Nanobody replacements at a glutaredoxin surface

The target was glutaredoxin: MALEKPSRRAHIRQYRESKSFRRSADLNSPSHPDDARRPEITLYSSAICPYCVAAKNFLKSKGQTWREVRIDLDPEARERMVALAKRTSVPQIFIGDTHVGGYDDMIALHRAGGLEPLLEGAA

The starting binder was a nanobody (VHH): QLQLVESGGGLVQAGGSLRLSCTASGSADVYGWFRQGPGKEREFVAYIFTADGVTYYADSVKGRFTISRDNAKNTLYLQMNSLKSEDTAVYYCAAQLSSWSDFLVWGKGTRVTVSS

Co-folded model of the target and the binder:
């Protein structure tokens, strides 16, 4: 019952671009959960940051986890945040390579229907 | 220019209740309570966001403390129930004027002592 989720879209296609992929296509079996397909969420934050708390709680309500980058503890991370986001304030949220912005930006994107596809890797 | 003035601190027995108040002289996007216990760093207790009224709490106080705001009086409250000795701290009212500012305005603090 190899999990009737074939596909996945799910499930089984892409790592196959090598020559060995062609040979294993005949043996396509879903062997393990596909956590690698969900984009990583990166949250730039600091210790005293009400909107960081709000952002974390919203992401939790969507069943998400994130990698937290504390710019108050790491000056080089702060410089990277400013370069990537073009913003100096926290929070800054990235879903995969997409810069969503701060808390207000994430909520606006959610209300417009654009956040869920990003969280699912479909955007 | 925004000024925050706390009141309501005092001595209370463990298991008891106390309500803190904070009067603000102006408007802010977020109001909150922080506390600093003896020998500890200042820590987040609760926030309330003015746009939607949503609240957030530190895990250590969830279910025991309630933050609220009376818009007409421009006053922030912290209702503290089931107090424990580890709640002993100076409690600070704080405000963040906008989501684009990392600057918080702080009150002078009010002392809460929980005796066993």
């Amino acid at each position: 019952m190899a999990l009737e989720k074939p596909s996945r879209r799910a499930h089984i296609r892409q790592y196959r671009e090598s020559k060995s992929f062609r040979r294993s296509a005949d043996l396509n079996s879903p062997s393990h959960p596909d956590d690698a397909r969900r984009p990583e969420i990166t949250l730039y934050s600091s210790a005293i940051c009400p909107y960081c708390v709000a952002a974390k709680n919203f992401l939790k309500s969507k069943g998400q986890t994130w990698r937290e980058v504390r710019i108050d503890l790491d000056p080089e991370a702060r410089e990277r945040m400013v370069a990537l986001a073009k913003r100096t304030s926290v929070p800054q949220i990235f879903i995969g390579d997409t810069h969503v912005g701060g808390y207000d930006d994430m909520i606006a994107l959610h209300r417009a229907g654009g956040l869920e596809p990003l969280l699912e890797g479909a955007a | 220019q925004l000024q925050l003035v706390e009141s309501g601190g005092g001595l209370v027995q463990a298991g008891g209740s106390l309500r803190l108040s904070c009067t603000a002289s102006g408007s802010a996007d977020v109001y909150g309570w922080f506390r600093q216990g003896p020998g500890k760093e200042r820590e987040f207790v609760a926030y309330i966001f003015t746009a939607d009224g949503v609240t957030y709490y530190a895990d250590s106080v969830k279910g025991r403390f309630t933050i609220s705001r009376d818009n007409a009086k421009n006053t922030l409250y912290l209702q503290m129930n089931s107090l424990k000795s580890e709640d002993t701290a100076v409690y600070y009212c704080a405000a963040q004027l906008s989501s684009w500012s990392d600057f918080l305005v702080w009150g002078k603090g009010t002392r809460v002592t929980v005796s066993s």

The site comprised the target's loop residues Ile48 and Ser89, a helical stretch presenting Pro50, Tyr51, Val53, Ala54 and Asn57, and the acidic Asp104. The starting nanobody covered the helical stretch with Val30, Phe44, Tyr47, Phe49, Tyr56 and Gln96, and surrounded target Ile48 with Phe34, Leu104 and Trp106. Numbering is sequential along each chain and follows no antibody scheme.

All structures, and all judgments of whether binding rose, fell or held, were computed rather than measured. Each mutant carried two replacements made on the parent, meaning the best design up to that point.

Upon Asp29Glu and Phe49Gly, the complex was predicted to form far less readily. Binder Phe49 had rested against target Pro50, Tyr51 and Ala54, while Asp29 only grazed Tyr51. The mutant had no reliable pose, plausibly because glycine left that nonpolar patch uncovered.

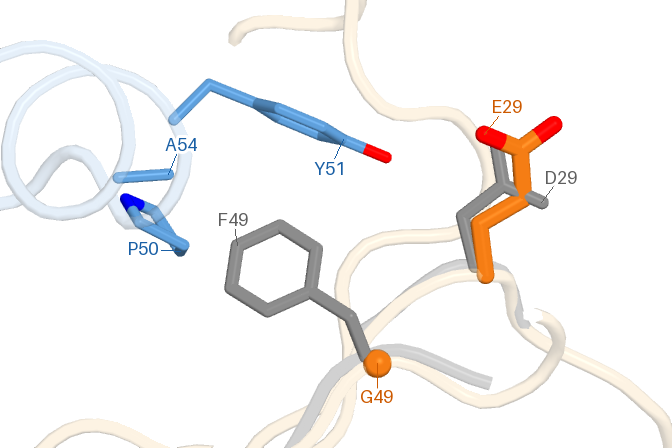
Phe49Gly and Asp29Glu beside target Pro50, Tyr51 and Ala54, with old side chains gray, new ones orange and target residues blue. Here and below, any dashes link polar atoms that lie close in one sampled model; the text follows the consensus of the predictions, so the two can differ.

The computed verdict on Asp29Tyr with Asp102Ser was strongly detrimental. Binder Asp102 had leaned on target Ser89, and the mutant could not be placed with confidence. Shortening that side chain or crowding target Tyr51 with a new ring could have been responsible.

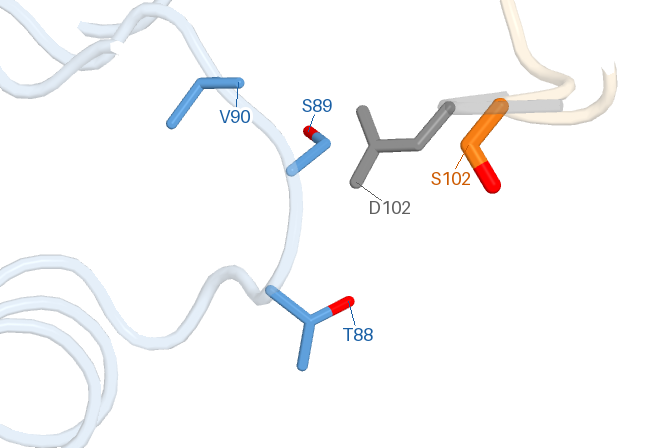
Asp102Ser near target Thr88, Ser89 and Val90.

All told, the Ser99Gly and Asp102Asn mutant was expected to bind about as well as the parent. Glycine gave up a hydrogen bond to target Asp104 and most contact with Tyr51. The asparagine stayed against target Ser89 and added a hydrogen bond to the Val90 backbone, perhaps offsetting the loss.

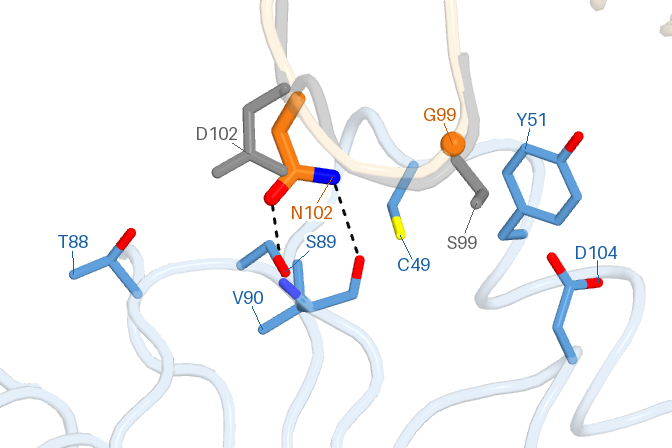
Asp102Asn and Ser99Gly with target Tyr51, Ser89, Val90 and Asp104.

On this prediction, Leu97His and Ser98Arg would leave binding much the same. Position 97 made no lasting contact either way, and arginine merely brushed target Tyr51, as serine had. The pose moved and binder Gln96 left Tyr51, at no evident net cost.

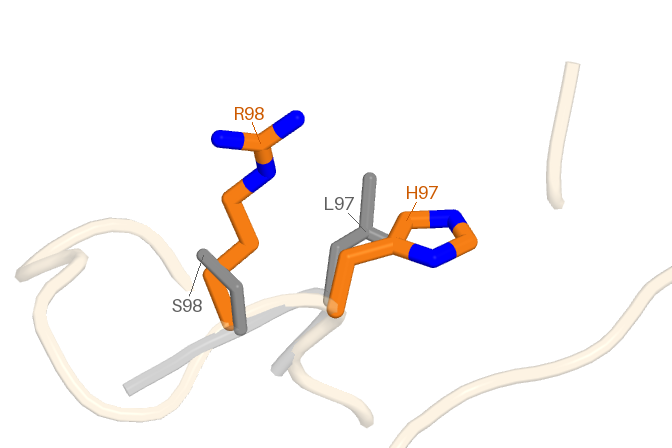
Ser98Arg and Leu97His on the binder.

With Tyr47Glu and Ser99Tyr, the modelled complex formed much less readily, and no dependable pose emerged. Binder Tyr47 had covered target Pro50 and Val53, where burying a carboxylate would probably be costly. Tyrosine may also have fitted poorly where Ser99 had bonded to target Asp104.

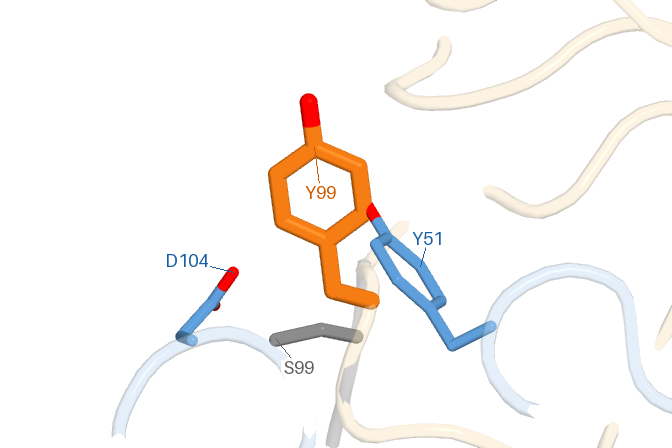
Ser99Tyr beside target Tyr51 and Asp104.

Tyr47Ile with Phe49Leu was judged inconsequential for predicted binding. Isoleucine kept target Pro50 and Val53 and added Ala54, while leucine traded the phenylalanine's contacts for target Tyr103. Binder Phe34 picked up Pro50, and Tyr56 let go of Val53. The patch apparently could repack around other sizeable hydrophobic side chains.

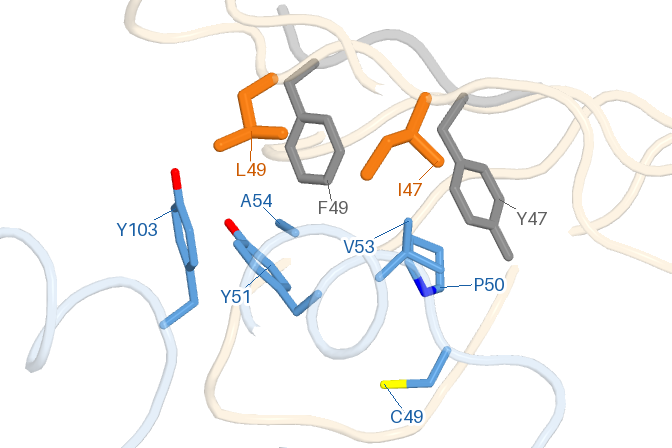
Tyr47Ile and Phe49Leu among target Pro50, Tyr51, Val53, Ala54 and Tyr103.

Overall, the Asp29Tyr and Ser99Tyr mutant was predicted to bind far more weakly. Both original side chains had lain by target Tyr51, and no credible pose remained. Each tyrosine had already appeared in a badly weakened mutant, suggesting limited room for rings here, though neither was tested alone.

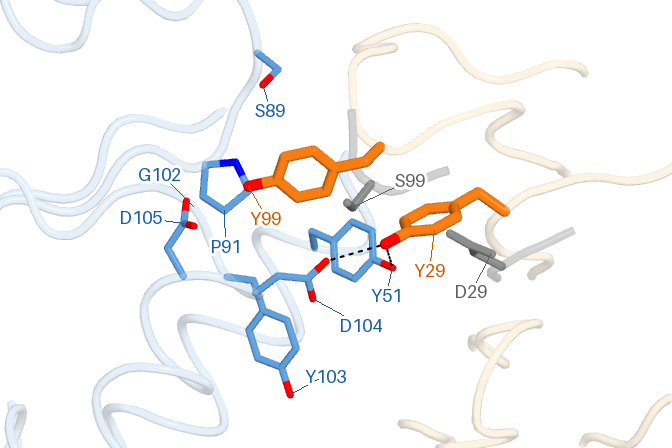
Ser99Tyr and Asp29Tyr with target Tyr51, Tyr103 and Asp104.

As modelled, Val30Tyr and Tyr47Leu would make binding much weaker. The old side chains had both pressed on target Pro50, and the mutant's placement was uncertain. Since isoleucine had been accepted at 47, the extra bulk at 30 was the likelier cause, although leucine's different shape could have mattered.

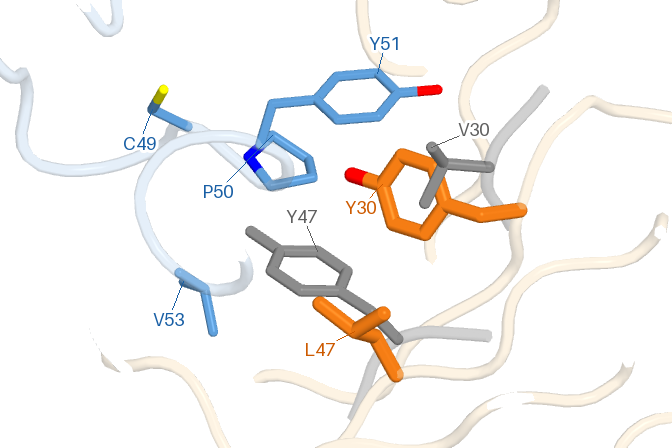
Tyr47Leu and Val30Tyr around target Pro50, Tyr51 and Val53.

Upon Trp100Gln and Asp102Tyr, the complex was expected to form about as readily. Position 100 still only skimmed target Ser89, Tyr102 lost the aspartate's contact with it, and binder Phe44 came off target Val53. Neither original residue seemed essential in this parent.

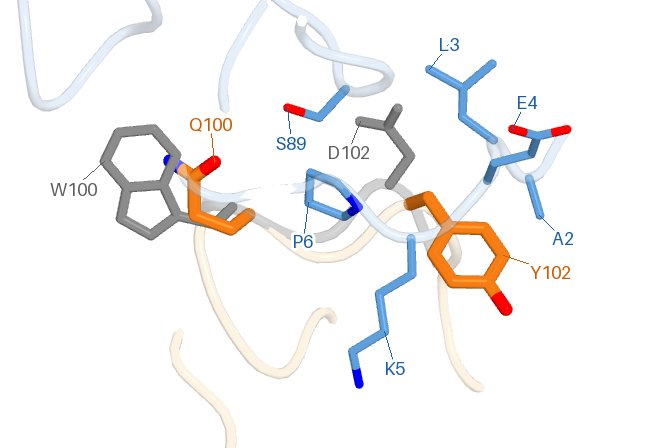
Asp102Tyr and Trp100Gln with target Ala2 through Pro6 and Ser89.

For Gln96Val with Trp100Tyr, the computed verdict was detrimental. Binder Gln96 had lain across target Pro50 and Tyr51, whereas Trp100 hardly met the target. A short, branched valine may not have reached as far, but there was no trustworthy pose to check.

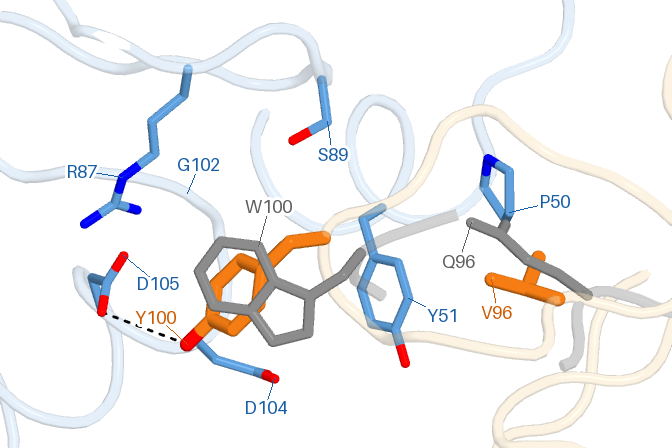
Trp100Tyr and Gln96Val with target Pro50, Tyr51, Ser89 and Asp104.

Taken together, Ala51Ser and Phe103Tyr made no appreciable difference to predicted binding. Neither binder position held a steady contact before or after, so the added hydroxyls presumably found no partner on the target. The starting design was still the parent.

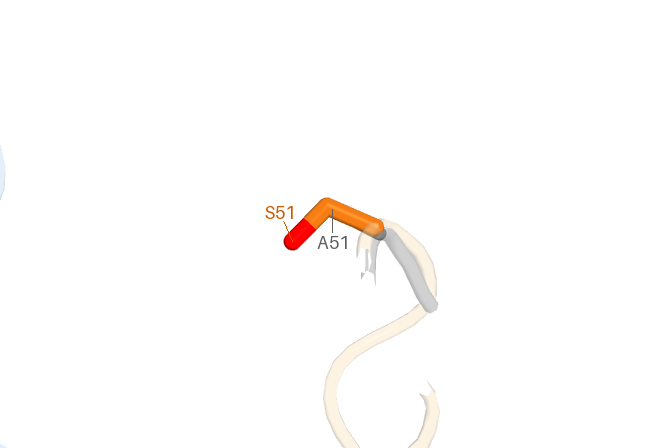
Ala51Ser on the binder.

On this prediction, Val54Ser and Ser98Lys would make binding stronger, and both were carried forward. Where serine had only grazed target Tyr51, lysine lay against it and formed a salt bridge with Asp104. The pose shifted, taking binder Gln96 and Ser99 off Tyr51. Position 54 had no steady contact, which made the bridge a likely but unproven explanation. Charge alone seemed insufficient, since arginine at 98 had formed no such bridge.

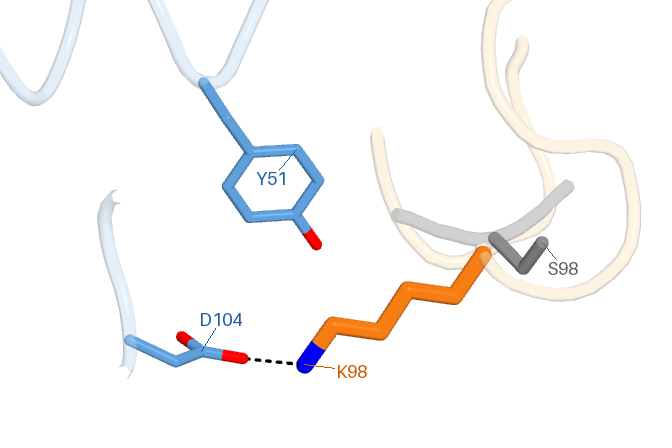
Ser98Lys beside target Tyr51 and Asp104.

After Ser99Arg and Leu104His, the computed complex formed far less readily and had no convincing pose. In the shifted parent, binder Ser99 had brushed target Lys5, and binder Leu104 had made a backbone hydrogen bond to target Gln14. Histidine could in principle keep that bond, so these contacts did not explain the loss.

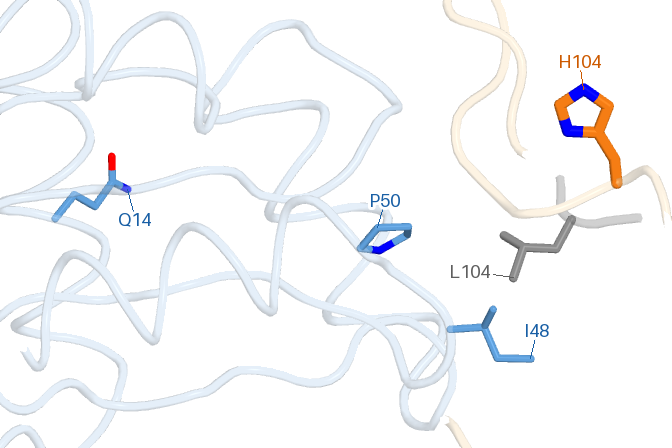
Leu104His near target Gln14, Ile48 and Pro50.

Ser27Leu with Asp102Gln was assessed as detrimental to predicted binding. Position 27 lost a faint touch on target Leu3, and glutamine settled on target Ser89 in place of several glancing contacts. The pose also moved, but none of these changes offered a clear cause.

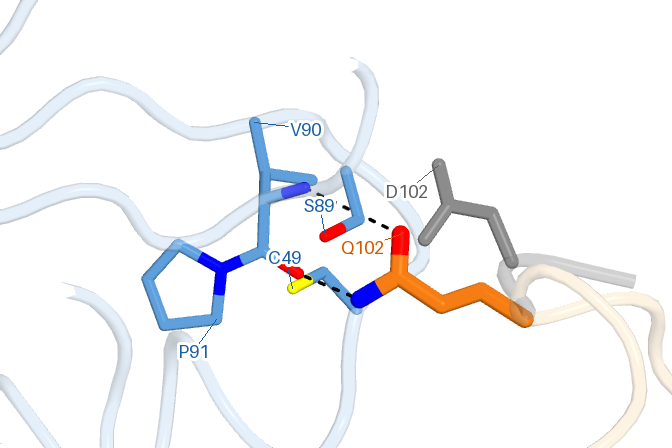
Asp102Gln with target Cys49, Ser89, Val90 and Pro91.

All told, the Ser99Arg and Trp100Lys mutant was expected to bind more strongly, and it became the parent. The pose shifted again: Arg99 lay against target Tyr51, hydrogen-bonded to it and took over the Asp104 salt bridge, while binder Lys98 released both residues. Trp100 had covered target Leu3 through Pro6, whereas Lys100 rested on Ser89. Binder Asp29 gained a hydrogen bond to Tyr51 as Val30 left it. Arginine's long chain and flat, charged tip plausibly suited a tyrosine beside an acid, and its earlier poor showing now cast suspicion on Leu104His.

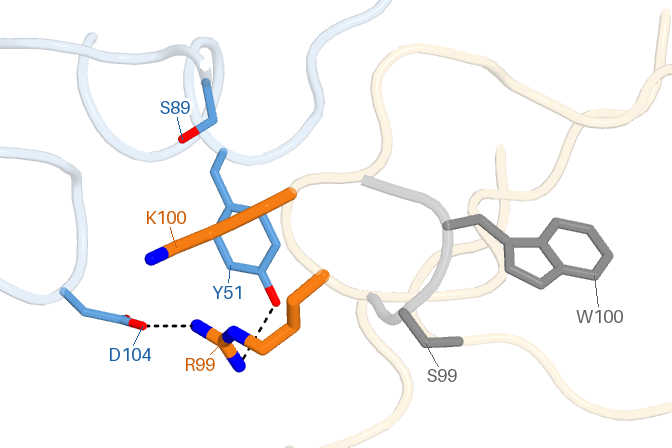
Trp100Lys and Ser99Arg with target Tyr51, Ser89 and Asp104.

By the calculation, Tyr56Phe and Arg99Asp would make binding far weaker. Aspartate lost all the arginine's contacts and was probably repelled by target Asp104. Phe56 kept target Ala54 and Asn57 but not Val53, and binder Lys100 left Ser89. Renewed contacts from binder Val30 to Tyr51 and Phe49 to Ala54 did not compensate.

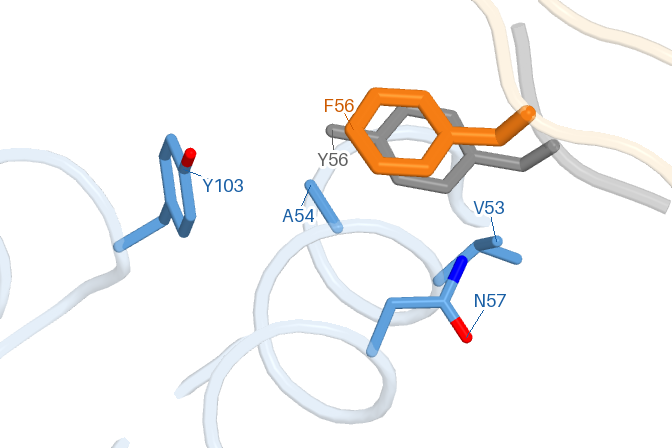
Tyr56Phe near target Val53, Ala54, Asn57 and Tyr103.

Upon Asp29Lys and Arg99Ser, the complex was predicted to form less readily. Both hydrogen bonds to target Tyr51 disappeared, along with the Asp104 salt bridge and binder Lys100's contact with Ser89. Binder Ser99, Val30 and Gln96 all met Tyr51, and Phe49 regained Ala54, suggesting that packing could not replace the polar interactions.

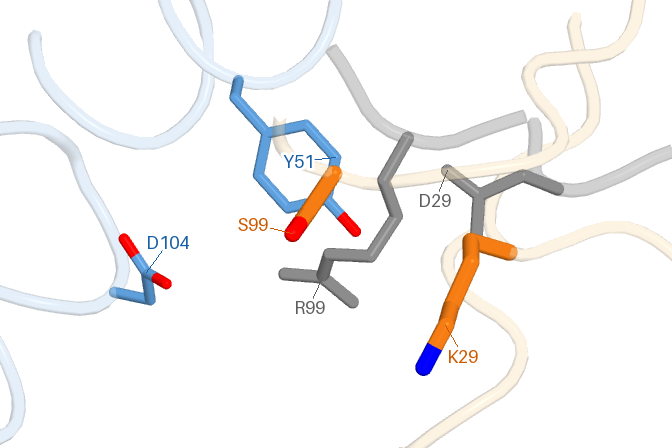
Arg99Ser and Asp29Lys beside target Tyr51 and Asp104.

The best design carried Val54Ser, Ser98Lys, Ser99Arg and Trp100Lys. Its interface was modelled with confidence, and its predicted binding was far better than that of the starting nanobody.

Its sequence was: QLQLVESGGGLVQAGGSLRLSCTASGSADVYGWFRQGPGKEREFVAYIFTADGSTYYADSVKGRFTISRDNAKNTLYLQMNSLKSEDTAVYYCAAQLKRKSDFLVWGKGTRVTVSS

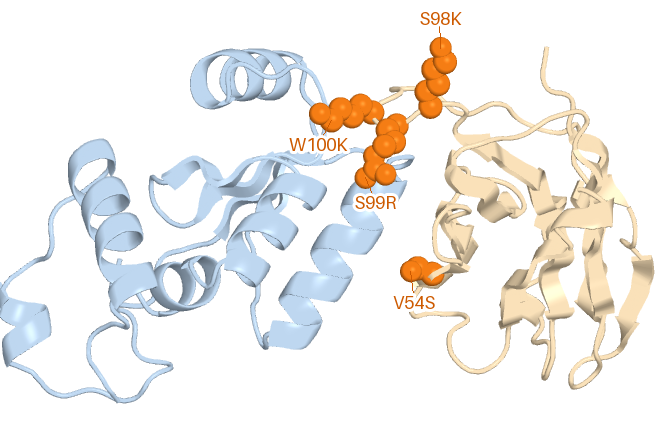
The whole final complex, with the target pale blue, the binder pale orange and the side chains that differ from the start as orange spheres.

The predictions favored a hydrophobic face with a basic side chain at its edge. In the final model, binder Phe34, Leu104 and Trp106 held target Ile48, while Val30, Phe44, Tyr47, Phe49, Tyr56 and Gln96 covered the helix from Pro50 to Asn57. Tyr47 also hydrogen-bonded to the Ile48 backbone, although an aliphatic pair at 47 and 49 had served about equally well in the starting design. Both gains came with a long, positive side chain lying on target Tyr51 and reaching Asp104. The preferred arrangement used Arg99, accompanied by binder Asp29 on Tyr51 and Lys100 on Ser89.

The predictions disfavored mutants with glycine at binder position 49, an acid at 47 or 99, tyrosine at 29, 30 or 99, valine at 96 or histidine at 104. Because replacements came in pairs, each of these warnings remained an inference. Together they favored keeping the nonpolar cover intact, avoiding new rings around target Tyr51 and preserving a salt bridge to target Asp104.